Biochemist: The target is the ferrous iron transporter FeoA-like domain-containing protein from the Terrabacteria group: MPLFLAPLETKIRIAKILTDEKTKHHLLNLGLCVGTEVTVVSHSANDLIIKVLDTTLALNKDTALKIIVA

The starting antibody Fv, with heavy (HC) and light (LC) chains each numbered sequentially, is: VH: EVHLQQSGPELVKPGASVKMSCKTSGYTSTYDSIHWMKQSHGKSLEWIGGIDTELGFATYNQKFKVRATLTVGRSSSTAYMDLRSLTSEDSAVYYCVRRVQNPDEAIIVWGAGTTVTVSS VL: DIVLTQSPGSLTVSLGQRATISCRASESLKTGGYNSLHWYQQKPGQSPKLLIYRASNLAFGIPARFNGSGSGTDFALTINPVEADDVATYFCQQTAEFPWTFGGGTKLEIK

Backbone model:
């Protein structure tokens, strides 16, 4: 499922990143790659707040729709 | 206020398929999810899977993935579950559950259930 | 899959007394700053009703005599005082990890 649609509080893992390569490199620099475990903390109409280990990150809707989790 | 209307009871023979529905009325939010739960008589609940109401992406419990298909009709505000290749073990009450996206509190609404009876 | 073990399987108490139901998880349910464990009440012939979400938060319209506690792997639902209307089966559910799973249930009876 797209990360943007993931339920709050459920631990999920990145399976695919379907963004362009520039965005993929940026996500890697933030600690987001295939196999990374994330949890959705909060959700708005256009933004998603996630937790990766002890770090909190914000992703826009378009980016979060292109990250596939399992 | 959110209400879920589930389709009526089903009596079917082994090997058949059923398609049950879950219609939402009342206030909703964008990107709510509909989840399906199975409860066999006198037993606990099992999560079958869930689907988002906007884009129709489904997630399945692997136990059910081969035989269950979740869909949504956005214009009718109706979620569907198609369950195939039924056996007597599938005789149960099937609940739809709407999980409303609300960052401040959990809003979880249950349907009344659809009873499926599989008999020879 | 995360296994939830409820105890006891059935519980008989007198009106006005305290009932305590335990739910133990095979793995920690702490995710994203939440304890992703929920409690439901199911009366005969009815669908489940949410009592407690995220271990300790009272759901809308639920009386304060219901209390959720615990963290990590060990959780409890306490009903004090028990009233006649509380005759039901109680389930815990985890949403910390897919597939979402439920406890086996605890039947509460009044003697």
């Amino acid at each position: 499922m797209p990360l943007f649609l993931a339920p709050l509080e459920t631990k999920i893992r990145i399976a695919k990143i379907l963004t362009d390569e520039k965005t993929k490199h940026h996500l890697l620099n933030l600690g987001l790659c295939v196999g990374t475990e994330v949890t959705v903390v909060s959700h708005s109409a256009n933004d998603l707040i996630i937790k990766v280990l002890d770090t909190t990150l914000a992703l826009n809707k378009d980016t979060a729709l292109k990250i596939i989790v399992a | 206020e959110v209400h879920l209307q589930q389709s009526g009871p089903e009596l079917v023979k082994p090997g058949a398929s059923v398609k049950m529905s879950c219609k939402t009325s009342g206030y909703t939010s964008t990107y709510d999810s509909i989840h399906w739960m199975k409860q066999s008589h006198g037993k606990s609940l099992e999560w079958i899977g869930g689907i988002d109401t906007e884009l129709g992406f489904a997630t399945y419990n692997q136990k059910f993935k081969v035989r269950a298909t979740l869909t949504v009709g956005r214009s009718s505000s109706t979620a569907y579950m198609d369950l195939r290749s039924l056996t007597s073990e599938d005789s149960a009450v099937y609940y739809c559950v709407r999980r409303v996206q609300n960052p401040d509190e959990a809003i979880i609404v249950w349907g009344a259930g659809t009873t499926v009876t599989v008999s020879s | 899959d995360i296994v939830l073990t409820q105890s006891p399987g059935s519980l008989t108490v007198s009106l006005g007394q305290r009932a305590t139901i335990s739910c133990r998880a095979s793995e920690s349910l702490k995710t994203g700053g939440y304890n992703s464990l929920h409690w439901y009440q199911q009366k005969p012939g009815q669908s489940p009703k949410l009592l407690i979400y995220r271990a300790s938060n009272l759901a809308f319209g639920i009386p304060a005599r219901f209390n959720g506690s615990g963290s990590g792997t060990d959780f409890a639902l306490t009903i004090n005082p028990v009233e006649a209307d509380d005759v039901a089966t109680y389930f815990c559910q985890q949403t910390a990890e897919f597939p979402w799973t439920f406890g086996g249930g605890t039947k509460l009876e009044i003697k």

Structural biologist: Every structure here is modelled, and every binding outcome is a prediction, not a measurement.

Biochemist: Is the LC Y34F + A96S + F98I design predicted to bind more strongly?

Structural biologist: No, it is predicted to bind more weakly. Originally, LC Y34 rests against target E9, LC A96 hydrogen-bonds to target K11, and LC F98 covers target M1, P7, T10 and I12. The new design cannot be placed reliably, so its contacts are unknown.

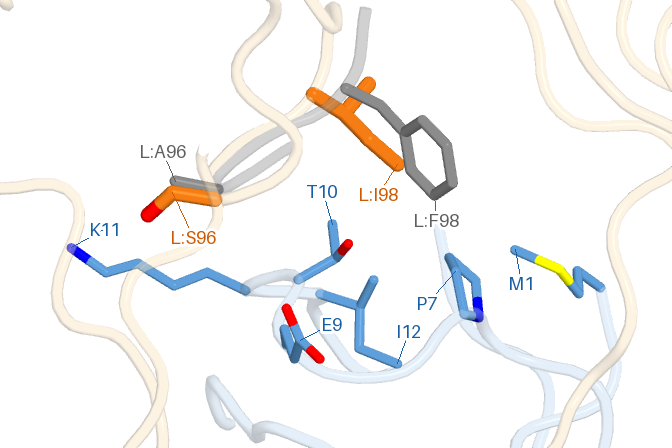
LC F98I and A96S near target M1, P7 and K11, with old side chains gray, new ones orange and target residues blue. Dashes in these pictures mark polar contacts in a single prediction; the text goes by what most predictions agree on, which may be fewer bonds.

Biochemist: Is LC T95S + E97R + W100F deleterious?

Structural biologist: Yes, the prediction is weaker binding. LC E97's salt bridge with target K11 becomes a pairing of positive charges. LC F100 also lacks tryptophan's ring NH and loses the hydrogen bond to target T10. Either could hurt.

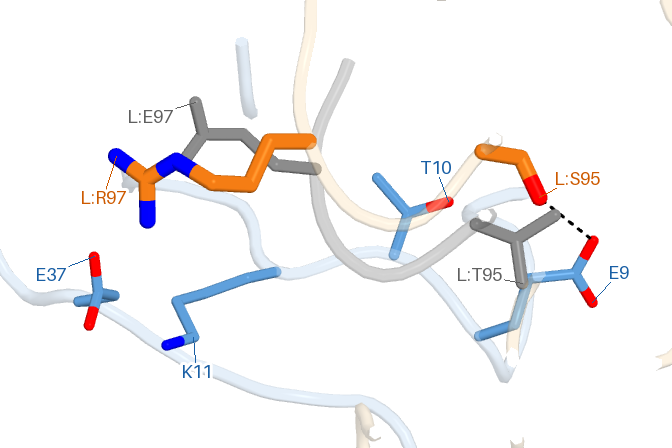
LC E97R and T95S near target T10 and K11.

Biochemist: HC D52F + LC W100F would impair recognition. True?

Structural biologist: True, as modelled. HC F52 extends its position's reach from target L5 to M1 and P7, but LC F100 only grazes target P7 and T10. Losing tryptophan may outweigh the added hydrophobic contact.

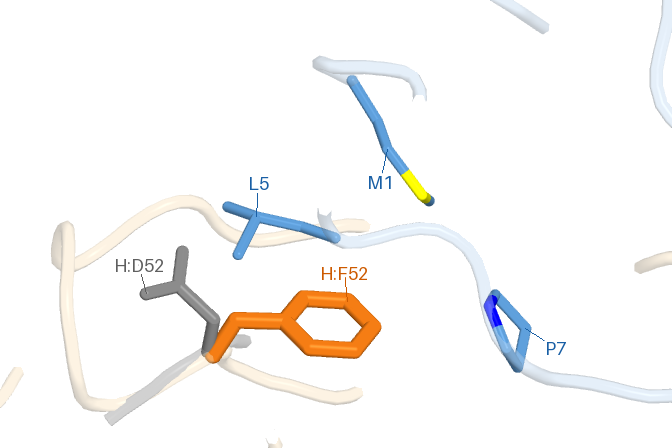
HC D52F near target M1, L5 and P7.

Biochemist: Does HC R99Y + LC S36Y hold the target more firmly?

Structural biologist: No, far less firmly in the prediction. HC R99 skims target P7 and L8, while LC S36 hydrogen-bonds to target E9's backbone. Tyrosines might crowd these sites, but no dependable structure confirms it.

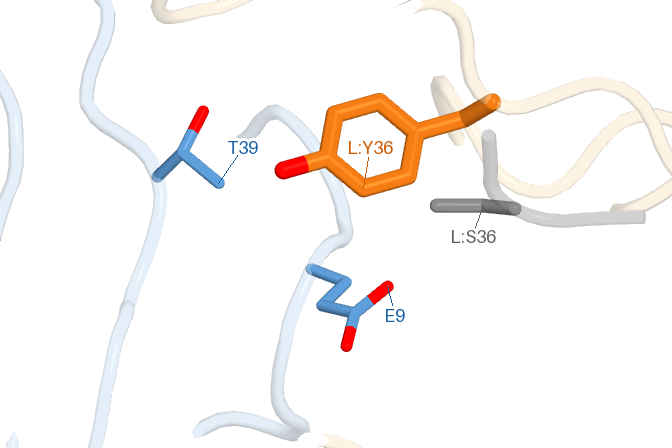
LC S36Y near target E9 and T39.

Biochemist: What does LC E97D + W100M do to the complex?

Structural biologist: It is predicted to weaken it greatly, leaving the arrangement uncertain. The shorter aspartate may struggle to reach target K11, and methionine cannot donate tryptophan's hydrogen bond to target T10.

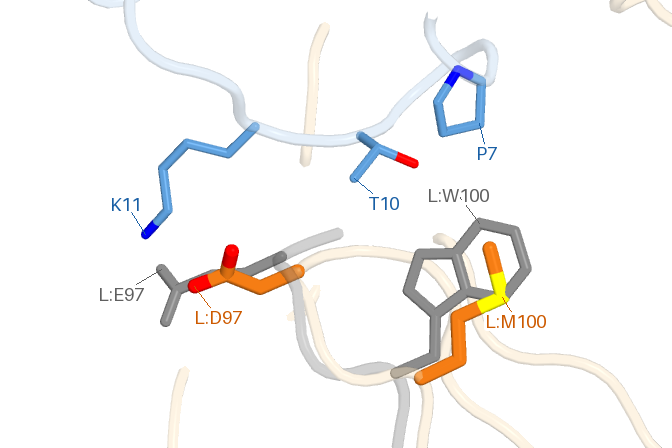
LC E97D and W100M near target P7, T10 and K11.

Biochemist: Does LC T31V + Y34K lose or gain affinity?

Structural biologist: It gains predicted affinity, replacing the start as the working design. LC V31 trades a hydrogen bond to target E9's backbone for packing across E9, T10, K11 and T39. LC K34 adds a salt bridge to target E9. Together these apparently outweigh a lost bridge between LC E97 and target K11.

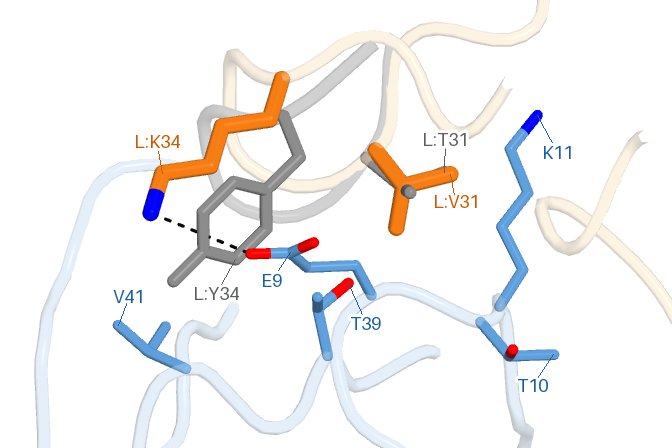
LC T31V and Y34K near target E9, T10, K11 and T39.

Biochemist: Is HC Y31R + F57M + P103A expected to bind more strongly than that?

Structural biologist: No, weaker binding is expected. HC R31 gains hydrogen bonds to the backbone of target S44 and A45 but drops tyrosine's contacts with L5, H43 and K61. HC M57 also loses target L5, and HC A103 makes no lasting contact. Uncovering L5 may contribute.

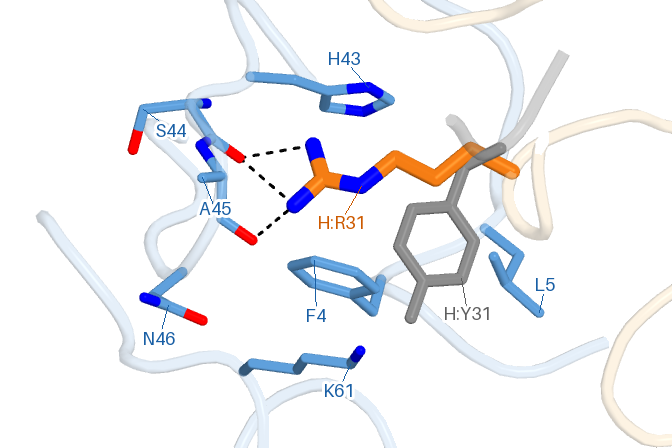
HC Y31R near target F4, S44, A45 and K61.

Biochemist: Is HC Y31V + LC R54N harmful to binding?

Structural biologist: Yes, it is predicted to be. Of tyrosine's partners, the smaller HC V31 keeps only target F4. LC N54 reduces a salt bridge with target E9 to a hydrogen bond. Both losses plausibly matter.

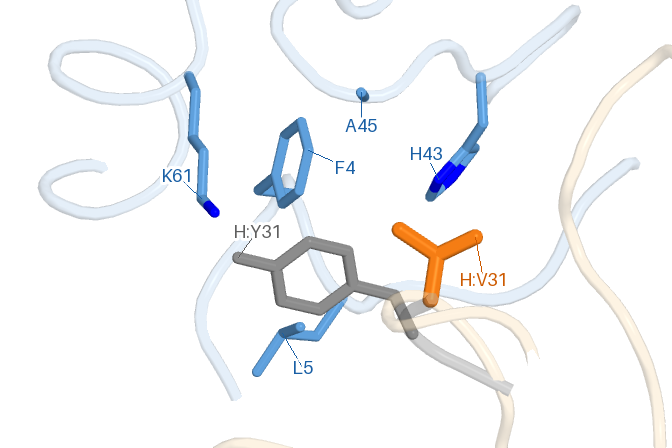
HC Y31V near target F4, L5, H43 and K61.

Biochemist: HC P103N + LC T95Q would impair recognition. Is that so?

Structural biologist: No, predicted recognition stays about level, and the working design stands. HC N103 engages target S42 and H43, which proline only brushes, and LC Q95 keeps the backbone bond to target T10. However, HC Y31 and F57 lose target L5, perhaps cancelling the gain.

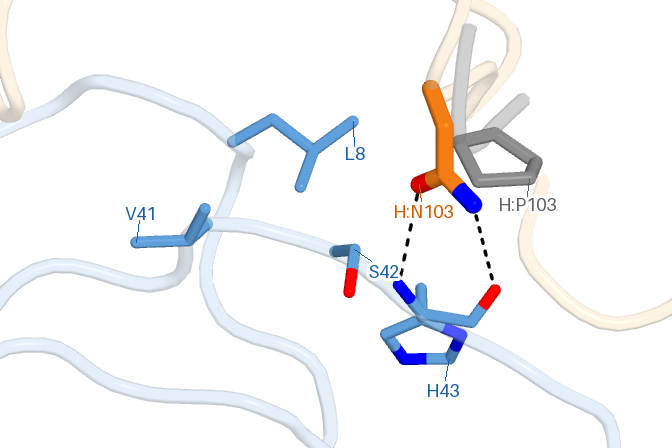
HC P103N near target S42 and H43.

Biochemist: Does HC Y31R + HC N102S + LC G32A leave the target more firmly bound?

Structural biologist: Yes, as computed, and this becomes the working design. HC R31 exchanges tyrosine's broader contacts for a hydrogen bond to target F4's backbone, while HC S102 remains marginal to target L8. LC A32's added methyl meets target T39, and LC E97 again bridges to target K11. Arginine also appeared in a losing design, so its companions seem to matter.

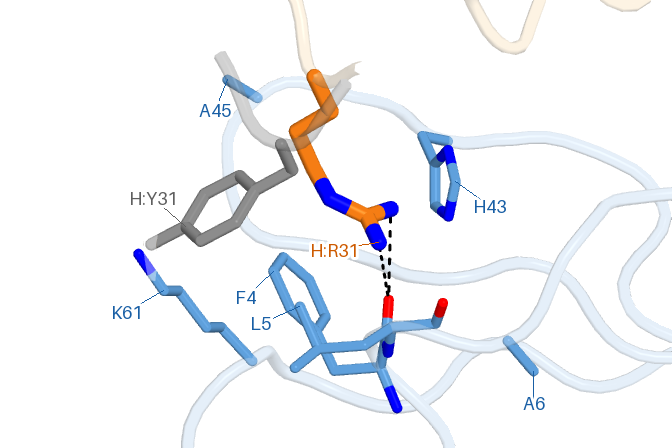
HC Y31R near target F4, L5 and K61.

Biochemist: How does LC T95S + A96N affect the complex's strength?

Structural biologist: Predicted strength falls sharply. Both positions retain their backbone hydrogen bonds, to target T10 and K11 respectively, so the contacts do not explain it.

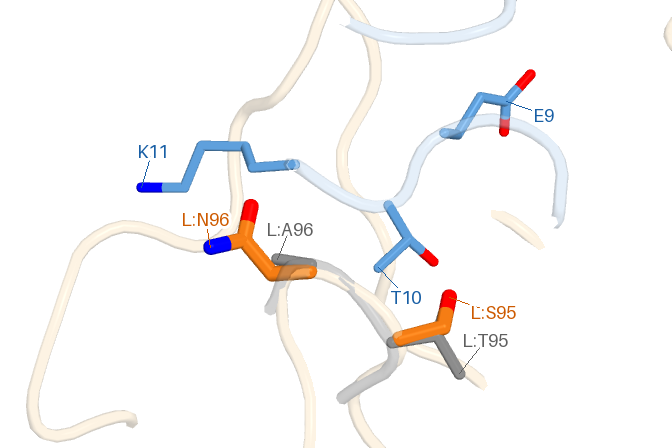
LC A96N and T95S near target T10 and K11.

Biochemist: Is affinity lost or gained with HC R31K + LC T95I?

Structural biologist: Much predicted affinity is lost. HC K31 touches target F4 and H43 without arginine's hydrogen bond. LC I95 keeps its backbone bond, but LC A32 leaves target T39 and LC K34 leaves target E9, suggesting a disturbed neighbouring loop.

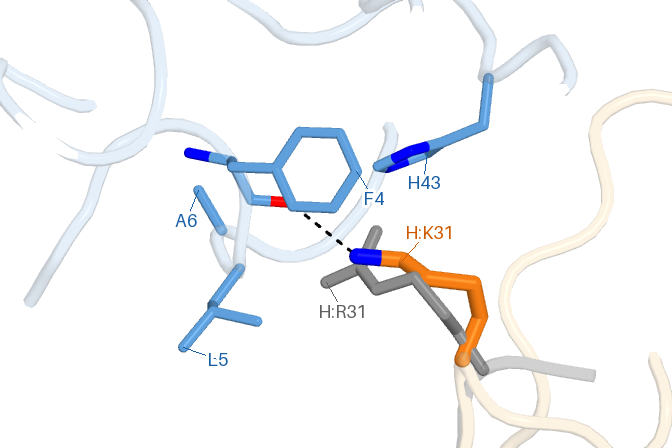
HC R31K near target F4 and H43.

Biochemist: Should HC D52Y + LC R54N + LC W100G bind more strongly?

Structural biologist: No, far more weakly, by prediction. HC Y52 gains target M1 and a hydrogen bond to L5's backbone. But LC N54 forfeits a salt bridge to target E9, and LC G100 abandons target P7 and T10, probably leaving a gap.

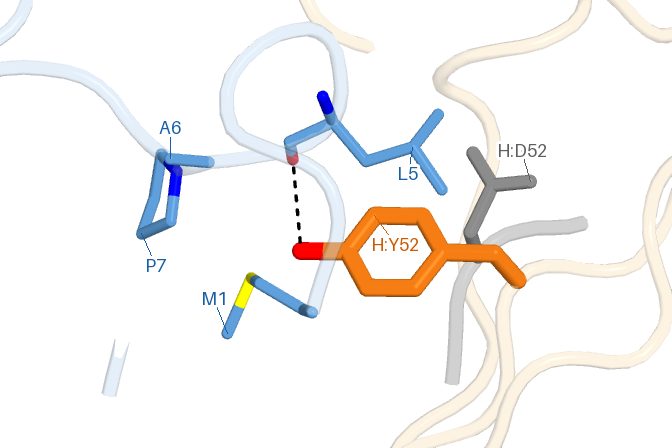
HC D52Y near target M1 and L5.

Biochemist: Is reverting with HC R31Y + LC V31T deleterious?

Structural biologist: Yes, modelled binding declines. HC Y31 touches target F4 without bonding to its backbone. LC T31 recovers its hydrogen bond to target E9 but loses T39. The two effects cannot be separated.

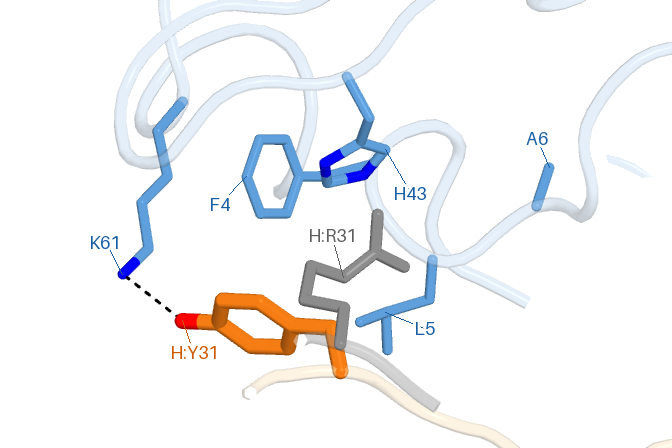
HC R31Y near target F4, L5 and K61.

Biochemist: True or false: HC L55Y + LC F98G would impair recognition?

Structural biologist: True, and the predicted loss is large. HC Y55 keeps target L5 and adds a hydrogen bond to K61. LC G98, however, loses the aromatic cover over target M1, P7, T10 and I12, and LC W100's bond to T10 disappears. The missing ring is the likelier cause.

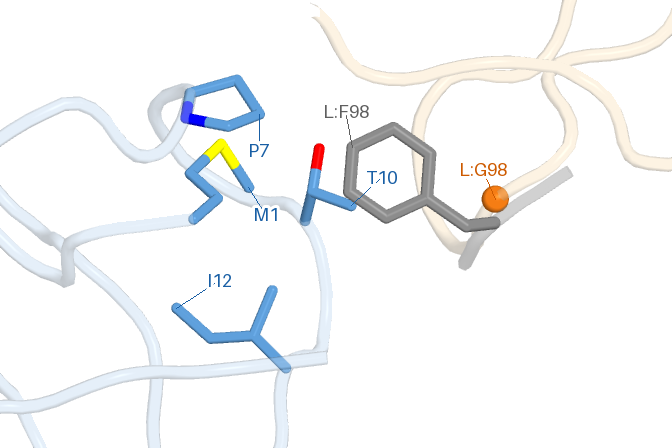
LC F98G near target M1, P7, T10 and I12.

Biochemist: Is the target held more firmly with HC D32S + Q101E?

Structural biologist: Yes, in the prediction, and both join the working design. HC position 32 has no stable target contact either way. HC E101, like glutamine, lies against target P7 and L8 and hydrogen-bonds to L8's backbone. A negative charge moves between loops, but the contacts leave the gain unexplained.

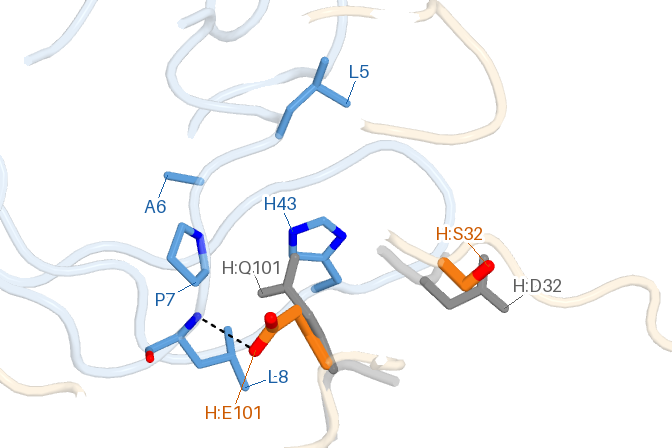
HC Q101E and D32S, with target P7, L8 and H43.

Biochemist: What does HC F57G + S102G do to binding strength?

Structural biologist: It greatly weakens computed binding. HC G57 has no side chain to cover target P2 and L5. HC position 102 only skims target L8 either way, which points toward the lost ring, though glycines could also loosen the loops.

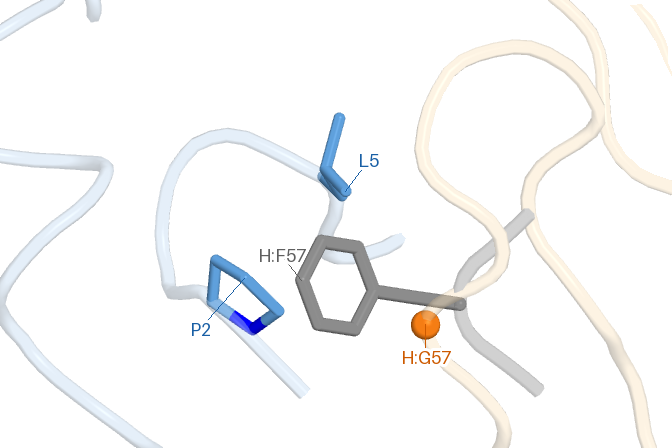
HC F57G near target P2 and L5.

Biochemist: Does HC F57L + LC R54F gain or lose affinity?

Structural biologist: It loses predicted affinity. HC L57 meets target I68 instead of P2 and L5, and neighbouring contacts shift. LC F54 still touches target E9 but, being uncharged, cannot form the salt bridge. Either could be responsible.

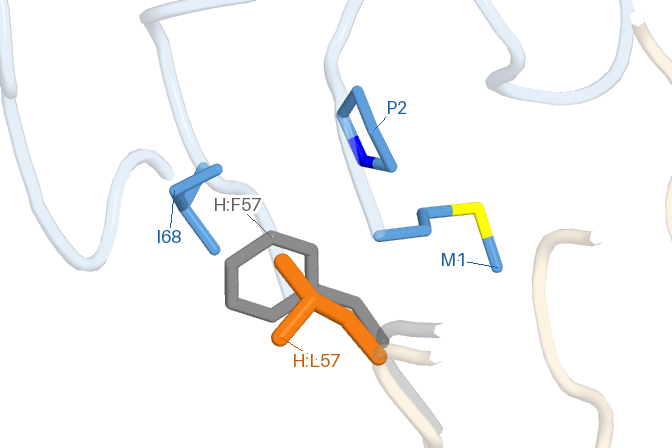
HC F57L near target M1, P2 and I68, with the old binder overlaid on the new pose.

Biochemist: Which design is best overall?

Structural biologist: The one carrying HC Y31R + D32S + Q101E + N102S and LC T31V + G32A + Y34K. It has a confidently modelled interface and is predicted to bind far better than the start: VH: EVHLQQSGPELVKPGASVKMSCKTSGYTSTRSSIHWMKQSHGKSLEWIGGIDTELGFATYNQKFKVRATLTVGRSSSTAYMDLRSLTSEDSAVYYCVRRVESPDEAIIVWGAGTTVTVSS VL: DIVLTQSPGSLTVSLGQRATISCRASESLKVAGKNSLHWYQQKPGQSPKLLIYRASNLAFGIPARFNGSGSGTDFALTINPVEADDVATYFCQQTAEFPWTFGGGTKLEIK

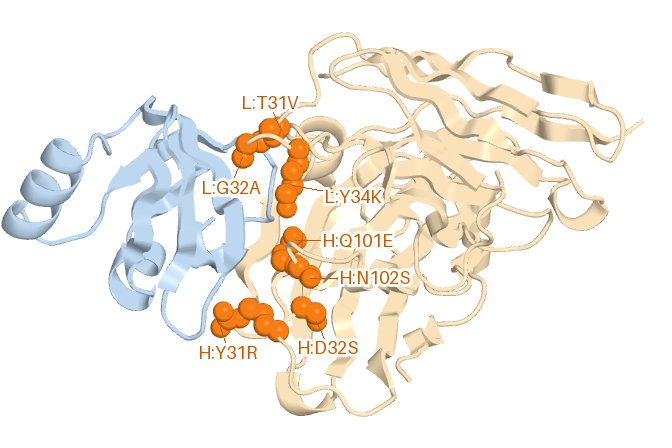
The final complex, with the target pale blue, the binder pale orange and side chains that differ from the start as orange spheres.

Biochemist: What does this target want from a binder?

Structural biologist: The predictions favor hydrophobic cover near the target's N-terminus: HC F57 over P2 and L5, HC L55 on L5, and aromatic LC F98 and W100 around P7 and T10. They favor complementary charges, with LC K34 and R54 at target E9 and LC E97 at target K11. Small nonpolar LC V31 and A32 suit target T39, while HC R31 lies against target F4 and L5, and HC E101 bonds to target L8's backbone.

They disfavor shrinking those aromatics, neutralizing LC R54 or making LC position 97 positive, and extra contacts elsewhere do not rescue such designs. Since every replacement comes with others, these individual preferences remain inferences.